Substitutions in a minibinder against a xylose isomerase domain protein

The target was the xylose isomerase domain protein TIM barrel from Burkholderiales.

Target sequence: MKISVQIYSIREAGDLDAQLALARRCGFEWVETVATHGLAPQAFAHKIASHGLKVSSMHAGIALLESDIATVLEACRLTGCPLVVMPWLPMGERPATAEGWRAISRRLATLGDAVRAAGLQLAYHNHDWEFLGYEGRTALEWIFSETTPEQLRWEADLGWVARAGADPWVWLDRLAERLICVHAKDIAPPGTAVNEDGWATLGQGIVPWTALLAHLRSRVELVVFEHDHPSDFAATLRGSQAFMQQHLA

Starting binder sequence: MDDKELFKEFIKILKKYLKKFPKINFRQYFYYFAIKTGYKLEGISPETYQKLIEMFEKEKEKKLK

Here is the predicted structure of the unmutated complex.
């Protein structure tokens, strides 16, 4: 089991060296990156390795994948990263129709073929807005509709599933064939953690992560912690890493 | 549930919630509303979602006055 952290969680903790050092000090051996963090592939690979870290997965936006997939694939090759994740569409690029979402799905199928040809896998990472409905299906269902499992897997962000007013258990079952890894993202009790956008240290919130991790540890080989707005970077990462070790190791 | 009932309940609960947590944002409230009411909100239209945002922001602006 790979226990990883999405570096975006600590983007405000300092420069990249400070962020990577913090993740390592908090006990993470794996990171999920934000593309190459602006570095050329070889500099990126050296930077990650210099902190005693490994890359579990790499978030890469659809614009980057369509304009410069070679840079992403080279960075994955140099780090041994097996998984590319398309994590987000800008609001202005989100279609208003089911057919528009099917067009997005076909673009992801094409990218999935290119990623697979390089010996890697492509996944889609959801937020909450993919659970809006278009002609009787969610955007998330449309996103998968023109793809095969070999072309597109799911990095299931179950915190965002819950925040969308959707049931994580229902969606884990519905997309079981697509599931490749999970974002472990927890939600603070109502009316607390307002300055943290209502996110919580993993295991201290109201998402049933003890039960979810017990279910998931035989179904995925990668779980990635994320918190979008931690007020105390070190406490949040240490507490979440300890919880993941307890339930996944 | 139809949108009329959804909008009515959304505002009713929001008014009480803003008294306790005046700084809460829409996405936090949307989730708490789903938990409190048990409404299955997946699959609502973008138009309905946008209307909920507008209702939230309007009510929050009243609170700041």
């Amino acid at each position: 089991m790979k226990i990883s952290v999405q570096i975006y969680s600590i983007r405000e903790a300092g420069d990249l060296d400070a962020q990577l050092a913090l993740a390592r000090r908090c006990g993470f051996e794996w990171v999920e990156t934000v593309a190459t963090h602006g570095l050329a592939p070889q500099a990126f690979a050296h930077k990650i390795a210099s902190h005693g870290l490994k890359v579990s997965s790499m978030h890469a936006g659809i614009a980057l994948l369509e304009s410069d997939i070679a840079t992403v694939l080279e960075a994955c090759r140099l780090t041994g990263c097996p998984l590319v994740v398309m994590p987000w569409l800008p609001m202005g690029e989100r279609p208003a129709t089911a057919e528009g979402w099917r067009a997005i799905s076909r673009r992801l199928a094409t990218l999935g073929d290119a990623v697979r040809a390089a010996g890697l896998q492509l996944a889609y990472h959801n937020h909450d807005w993919e659970f809006l409905g278009y002609e009787g299906r969610t955007a998330l269902e449309w996103i998968f509709s023109e793809t095969t499992p070999e072309q597109l897997r799911w990095e299931a962000d179950l915190g965002w599933v819950a925040r969308a007013g959707a049931d994580p258990w229902v969606w884990l079952d519905r997309l079981a064939e697509r599931l490749i890894c999970v974002h472990a993202k927890d939600i603070a009790p109502p009316g607390t953690a307002v300055n943290e956008d209502g996110w919580a240290t993993l295991g201290q919130g109201i998402v049933p992560w003890t039960a979810l991790l017990a279910h998931l540890r035989s179904r995925v080989e990668l779980v990635v912690f994320e918190h979008d707005h931690p007020s105390d970077f070190a406490a949040t990462l240490r507490g979440s890493q300890a919880f993941m070790q307890q339930h996944l190791a | 549930m139809d949108d009329k009932e959804l909008f009515k309940e959304f505002i009713k609960i929001l008014k009480k919630y803003l008294k306790k947590f005046p700084k809460i944002n829409f996405r936090q409230y949307f989730y708490y509303f789903a938990i409190k009411t048990g409404y299955k909100l997946e699959g609502i239209s973008p138009e309905t979602y946008q209307k909920l945002i507008e209702m939230f922001e309007k009510e929050k602006e009243k609170k700041l006055k």

All structures and effects on binding described here were computed predictions, and none was measured.

The first step was R27S+E42A+G43T. In the starting design, binder Arg27 formed a salt bridge with target Asp128 and lay against Trp160, binder Glu42 met target Ala166, Trp171 and Arg174, and binder Gly43 shared a backbone hydrogen bond with target Phe131. For binding, the combination was predicted to be detrimental. The binder shifted, its Ser27 hydrogen-bonding to target Asp128 and Arg163 while its Ala42 and Thr43 kept little hold. The loosened loop probably contributed, and the starting design remained the parent.

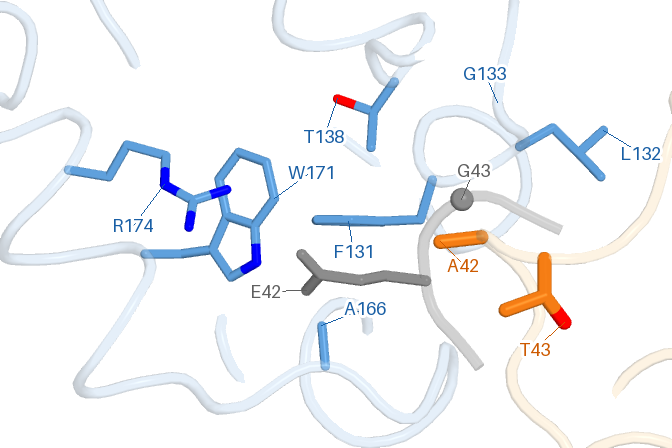
E42A+G43T, with old side chains in gray, new ones in orange and target residues, including Phe131, Trp171 and Arg174, in blue. Dashes in these pictures mark polar contacts in a single prediction; only those that persist from model to model count as bonds in the text.

I24L+R27W+Y49V replaced binder Arg27 together with Ile24, which had no steady contact, and Tyr49, which rested on target Leu132. The variant was predicted to underperform the parent by a wide margin. It could not be placed reliably on the target, leaving the cause unresolved.

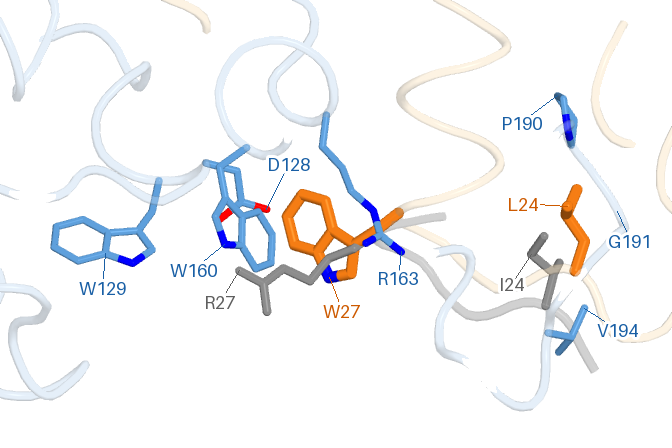
R27W+I24L, with target Asp128, Trp160, Arg163 and Val194.

R27A+I35V+G43A altered binder Arg27 and Gly43 again, along with Ile35, which grazed target Ile206. In short, much worse binding was expected. Binder Ala27 touched only target Arg163, and binder Ala43 met target Gly136 instead of bonding to Phe131. Glycine permits backbone angles that other residues resist, so even a methyl group may have distorted this loop.

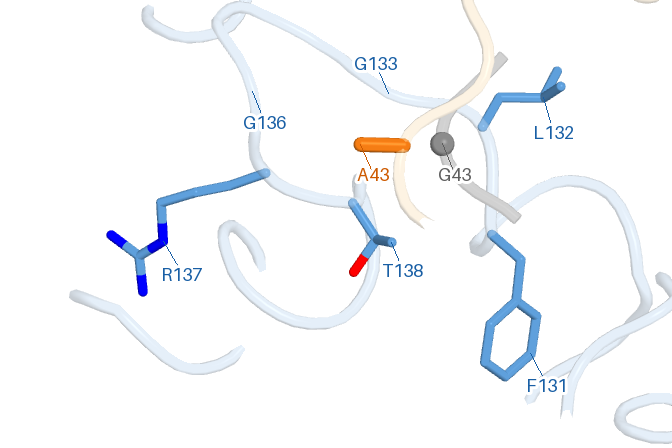
G43A, with target Phe131, Gly133 and Gly136.

Y17F+R27S+G43T changed the same arginine and glycine, plus binder Tyr17, which lacked a stable partner. This made for a far worse predicted binder. Binder Ser27 hydrogen-bonded to target Arg163, but the loop lost its bonds to target Phe131 and Trp171, again suggesting that it accommodated a branched threonine poorly.

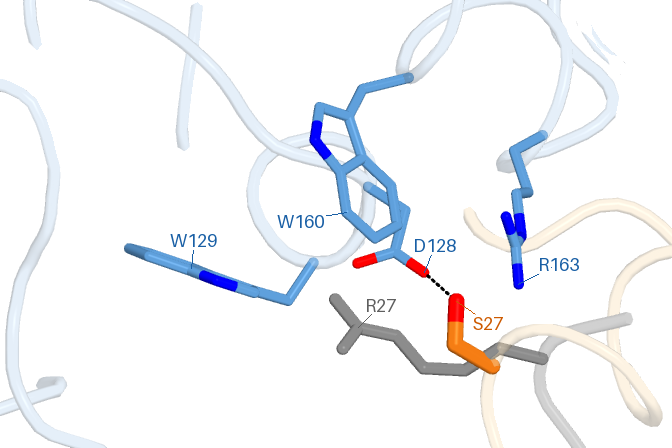
R27S, with target Asp128, Trp160 and Arg163.

The next step was Y31F+A34H+P46F. Binder Tyr31 sat among target Ala162, Arg163, Ile187 and Ile206, binder Ala34 brushed target Gly165, and binder Pro46, in the third helix, met target Tyr134. The modelled interaction benefited, and this variant became the parent. Binder Phe31 added target Pro190 to its neighbours, binder His34 settled against target Gly165, and binder Phe46 spanned target Ala96 and Tyr134. Fuller coverage of these largely nonpolar surfaces plausibly helped, although no substitution could be credited alone.

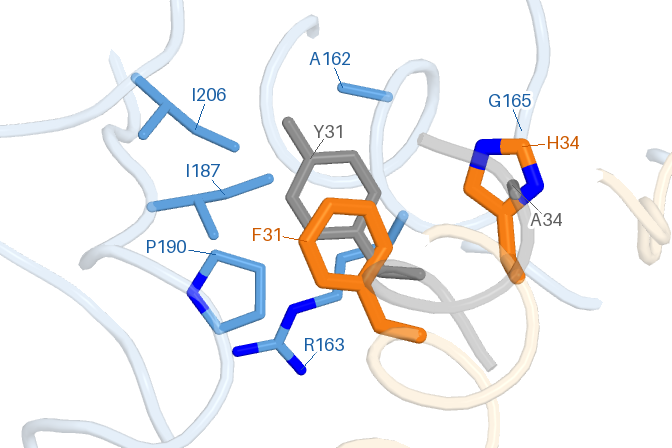
Y31F+A34H, with target Gly165, Ile187, Pro190 and Ile206.

Q28A+E42A+Q50D was made on this new parent. Binder Gln28 had bonded to the backbone of target Val194 and touched Asp197, binder Glu42 had contacted target Phe131, Ala164, Ala166 and Trp171, and binder Gln50 had no lasting contact. With these substitutions, the target was predicted to be engaged far less well. Binder Ala28 made only glancing contacts, and binder Ala42 lost target Phe131 and the hydrogen bond to Trp171, a possible source of the decline.

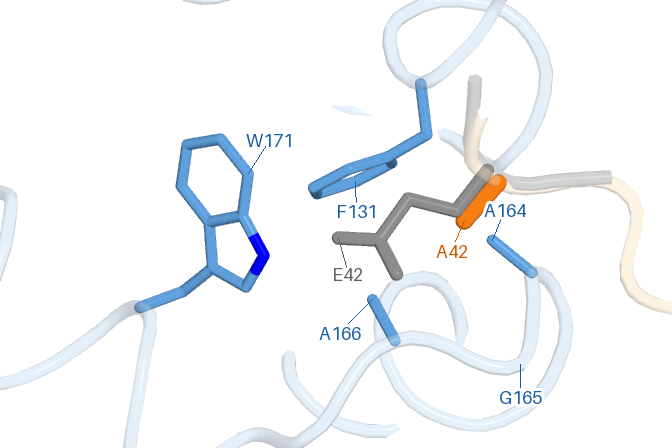
E42A, with target Phe131, Ala166 and Trp171.

Y17S+K40H+G43Y replaced binder Tyr17, now against target Gly191, binder Lys40, against target Gly165, and the glycine bonded to target Phe131. The computed effect on binding was severely detrimental. No dependable bound arrangement emerged, though the result fitted a need for glycine at binder position 43.

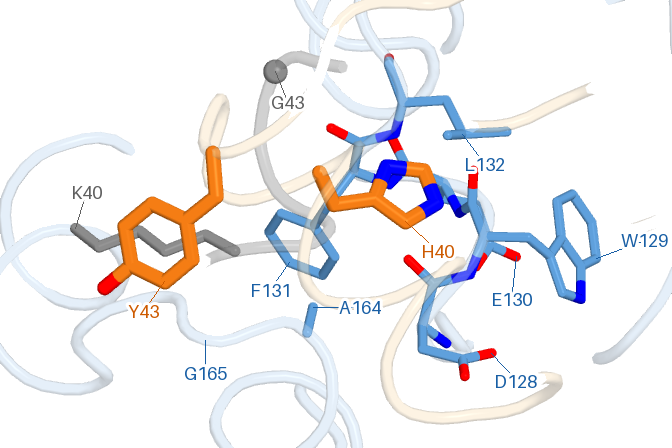
G43Y+K40H laid onto the parent's pose, with target Phe131, Leu132 and Gly165.

R27W+Q28I+E42M put hydrophobic residues in place of binder Arg27, Gln28 and Glu42, the polar partners of target Asp128, Val194 and Trp171, respectively. The variant was expected to fall far short of the parent. All three new side chains touched the target, but their predecessors' polar bonds were gone, and nonpolar packing apparently did not compensate.

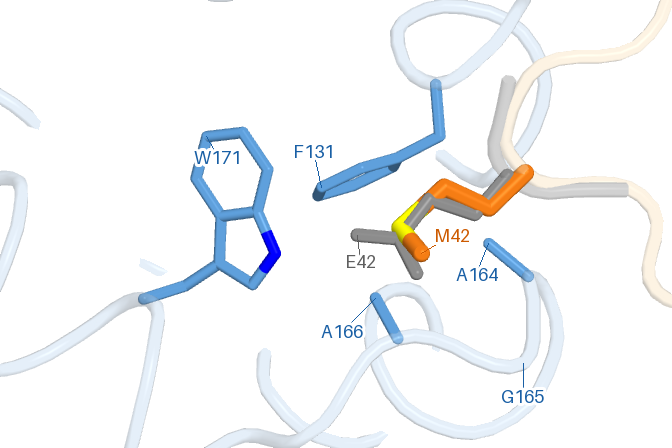
E42M, with target Phe131, Ala166 and Trp171.

R27Q+F31V+F46K changed the binder's salt-bridging arginine and its phenylalanines lying against target Ile206 and Tyr134. The prediction, briefly, was weaker binding. Binder Gln27 scarcely reached the target, binder Val31 kept only target Arg163 and Ile187, and binder Lys46 moved to target Leu132. Losing the broad surfaces of the aromatic rings was a likely cost.

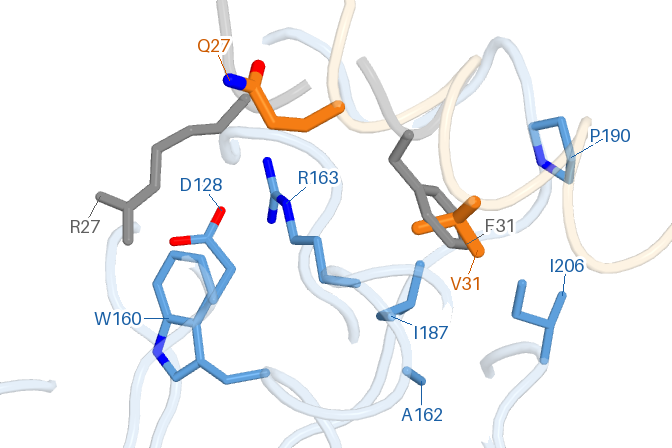
F31V+R27Q, with target Asp128, Arg163, Ile187 and Ile206.

F21L+R27E+L41W involved binder Arg27, binder Phe21, which lay on target Gly191 and Val194, and binder Leu41, which nestled among target Asp128, Phe131, Leu132 and Ala164. The result was a much poorer binder in the prediction. Binder Leu21 and Trp41 kept most of those partners, whereas binder Glu27 made only faint contact. Its negative charge may have been repelled by target Asp128.

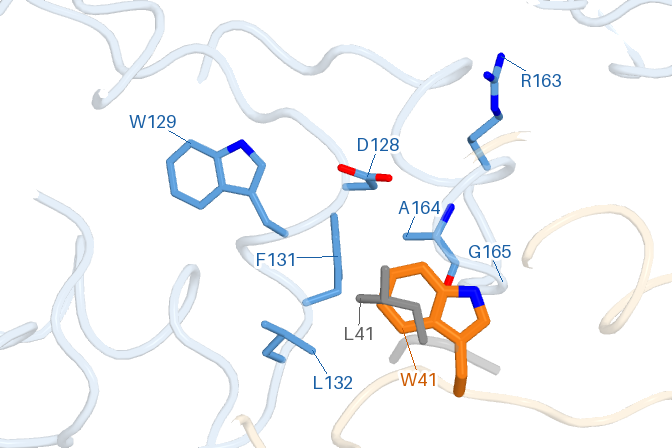
L41W, with target Asp128, Phe131, Leu132 and Ala164.

R27Y+F31L+E42V revisited binder Arg27, Phe31 and Glu42, whose partners included target Asp128, Ile206 and Trp171, respectively. The computed interaction suffered. Binder Tyr27 touched only target Arg163, binder Leu31 only target Arg163 and Ile187, and binder Val42 only target Ala166. Lost polar bonds and a less completely filled hydrophobic patch could both have mattered.

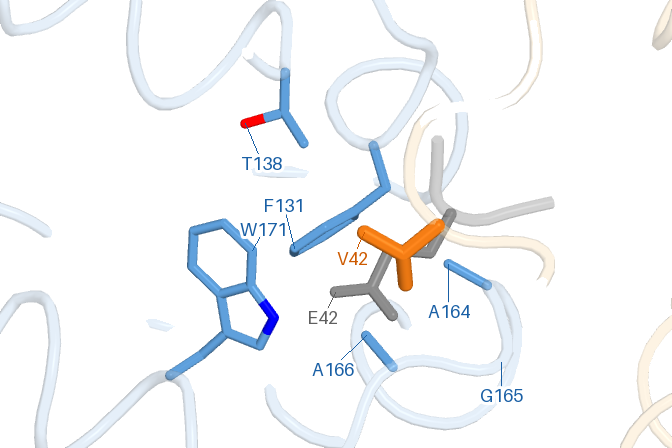
E42V, with target Phe131, Ala166 and Trp171.

F21T+E42N+I44W replaced binder Phe21 and Glu42 along with Ile44, which leaned on target Leu132 and paired with the backbone of Gly133. With this set in place, modelled engagement was far worse than the parent's. The binder's position was too uncertain for contacts to explain why.

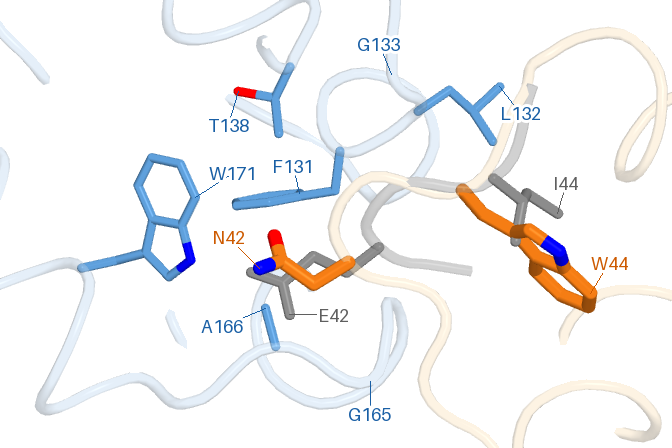
E42N+I44W, with target Leu132, Gly133 and Trp171.

R27S+Q28A+L41V shortened binder Arg27, paired with target Asp128, binder Gln28, bonded to target Val194, and binder Leu41, beside target Phe131 and Leu132. The step was predicted to be beneficial for binding, and the variant became the parent. Binder Ser27 hydrogen-bonded to target Asp128 and Arg163 while touching Trp160, binder Val41 kept the backbone bond to target Ala164, and binder Tyr49 gained target Trp129. Binder Ala28 made little contact. Smaller side chains may have eased the fit. Since R27S and Q28A had also appeared in poorer variants, their companions at binder positions 42 and 43 became the likelier causes of those losses.

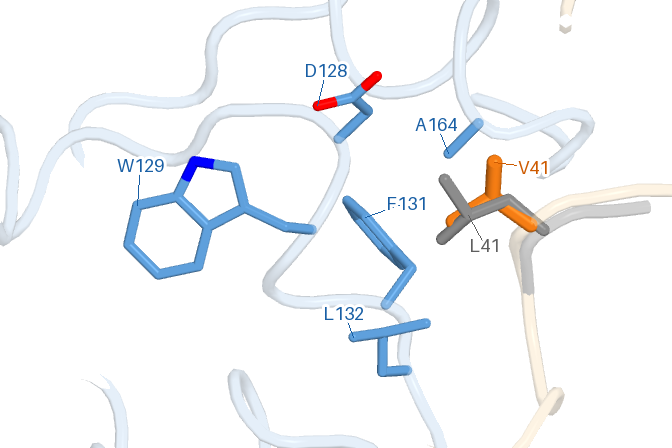
L41V, with target Phe131, Leu132 and Ala164.

E42A+F46G+E47A removed binder Glu42, bonded to target Trp171, binder Phe46, on target Ala96 and Tyr134, and binder Glu47, which had no regular partner. This variant was predicted to perform far below its parent. Binder Ala42 lost the side-chain hydrogen bond and binder Gly46 only skimmed the surface. Glycine may also have destabilized the third helix.

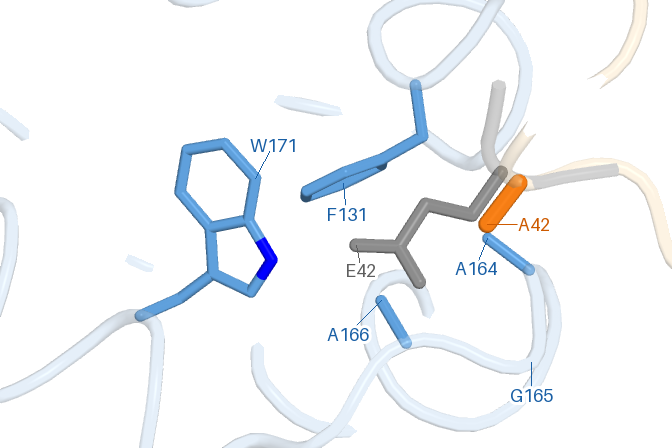
E42A, with target Ala164, Ala166 and Trp171.

F21N+N25K+E42A combined the same glutamate substitution with changes to binder Phe21, on target Val194, and binder Asn25, hydrogen-bonded to target Asp197. In brief, much weaker binding was expected. Binder Asn21 still touched target Val194, binder Lys25 hydrogen-bonded to target His229 instead of Asp197, and binder Ala42 retained only its backbone bond to target Ala164. The missing glutamate was again a plausible contributor.

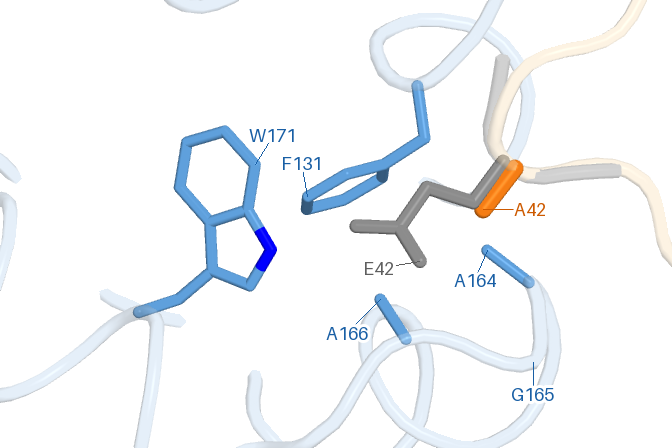
E42A, with target Phe131, Ala164 and Trp171.

Y17R+S27H+F31E replaced binder Tyr17, on target Gly191, binder Ser27, bonded to target Asp128 and Arg163, and binder Phe31, against target Arg163, Ile187, Pro190 and Ile206. It made for a far weaker predicted binder. No trustworthy complex was obtained, although a carboxylate would probably be costly to bury in that hydrophobic patch.

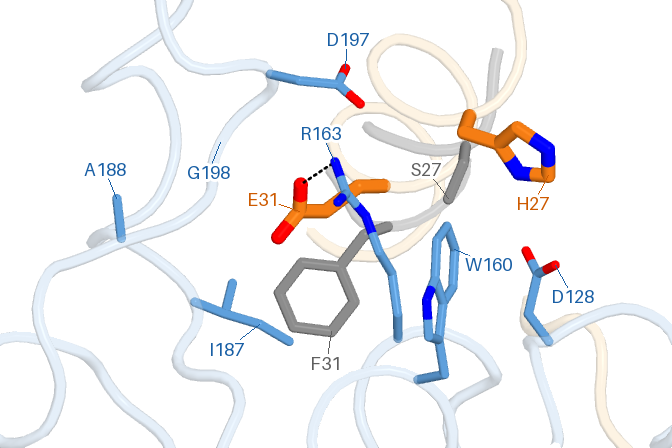
F31E+S27H, with target Asp128, Trp160, Arg163 and Ile187.

The best design overall carried Y31F+A34H+P46F and R27S+Q28A+L41V. It was predicted to bind better than the starting design, with a confidently modelled interface.

Final binder sequence: MDDKELFKEFIKILKKYLKKFPKINFSAYFFYFHIKTGYKVEGISFETYQKLIEMFEKEKEKKLK

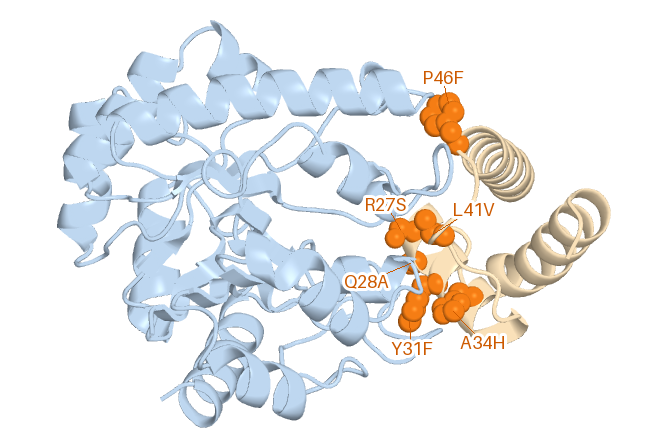
The whole final complex, with the target in pale blue, the binder in pale orange and side chains differing from the start as orange spheres.

Because substitutions always came in groups, preferences at single positions remained inferences. The predictions favored a binder loop at positions 41 to 44 that made backbone hydrogen bonds to target Ala164, Phe131 and Gly133, with binder Glu42 reaching target Trp171 and glycine at 43. Every variant altering either of those two binder residues fared worse. Phenylalanine was favored at binder position 31, against target Ile187, Pro190 and Ile206, and at 46, against target Ala96 and Tyr134, together with histidine at 34 against target Gly165. Binder position 27 suited a polar partner for target Asp128, either arginine or, alongside alanine at 28 and valine at 41, serine. Binder Tyr17, Phe21, Asn25 and Tyr49 supplied further contacts that appeared worth keeping. The predictions argued against an aromatic or acidic residue at binder position 27, a smaller or charged one at 31, and glycine or lysine at 46.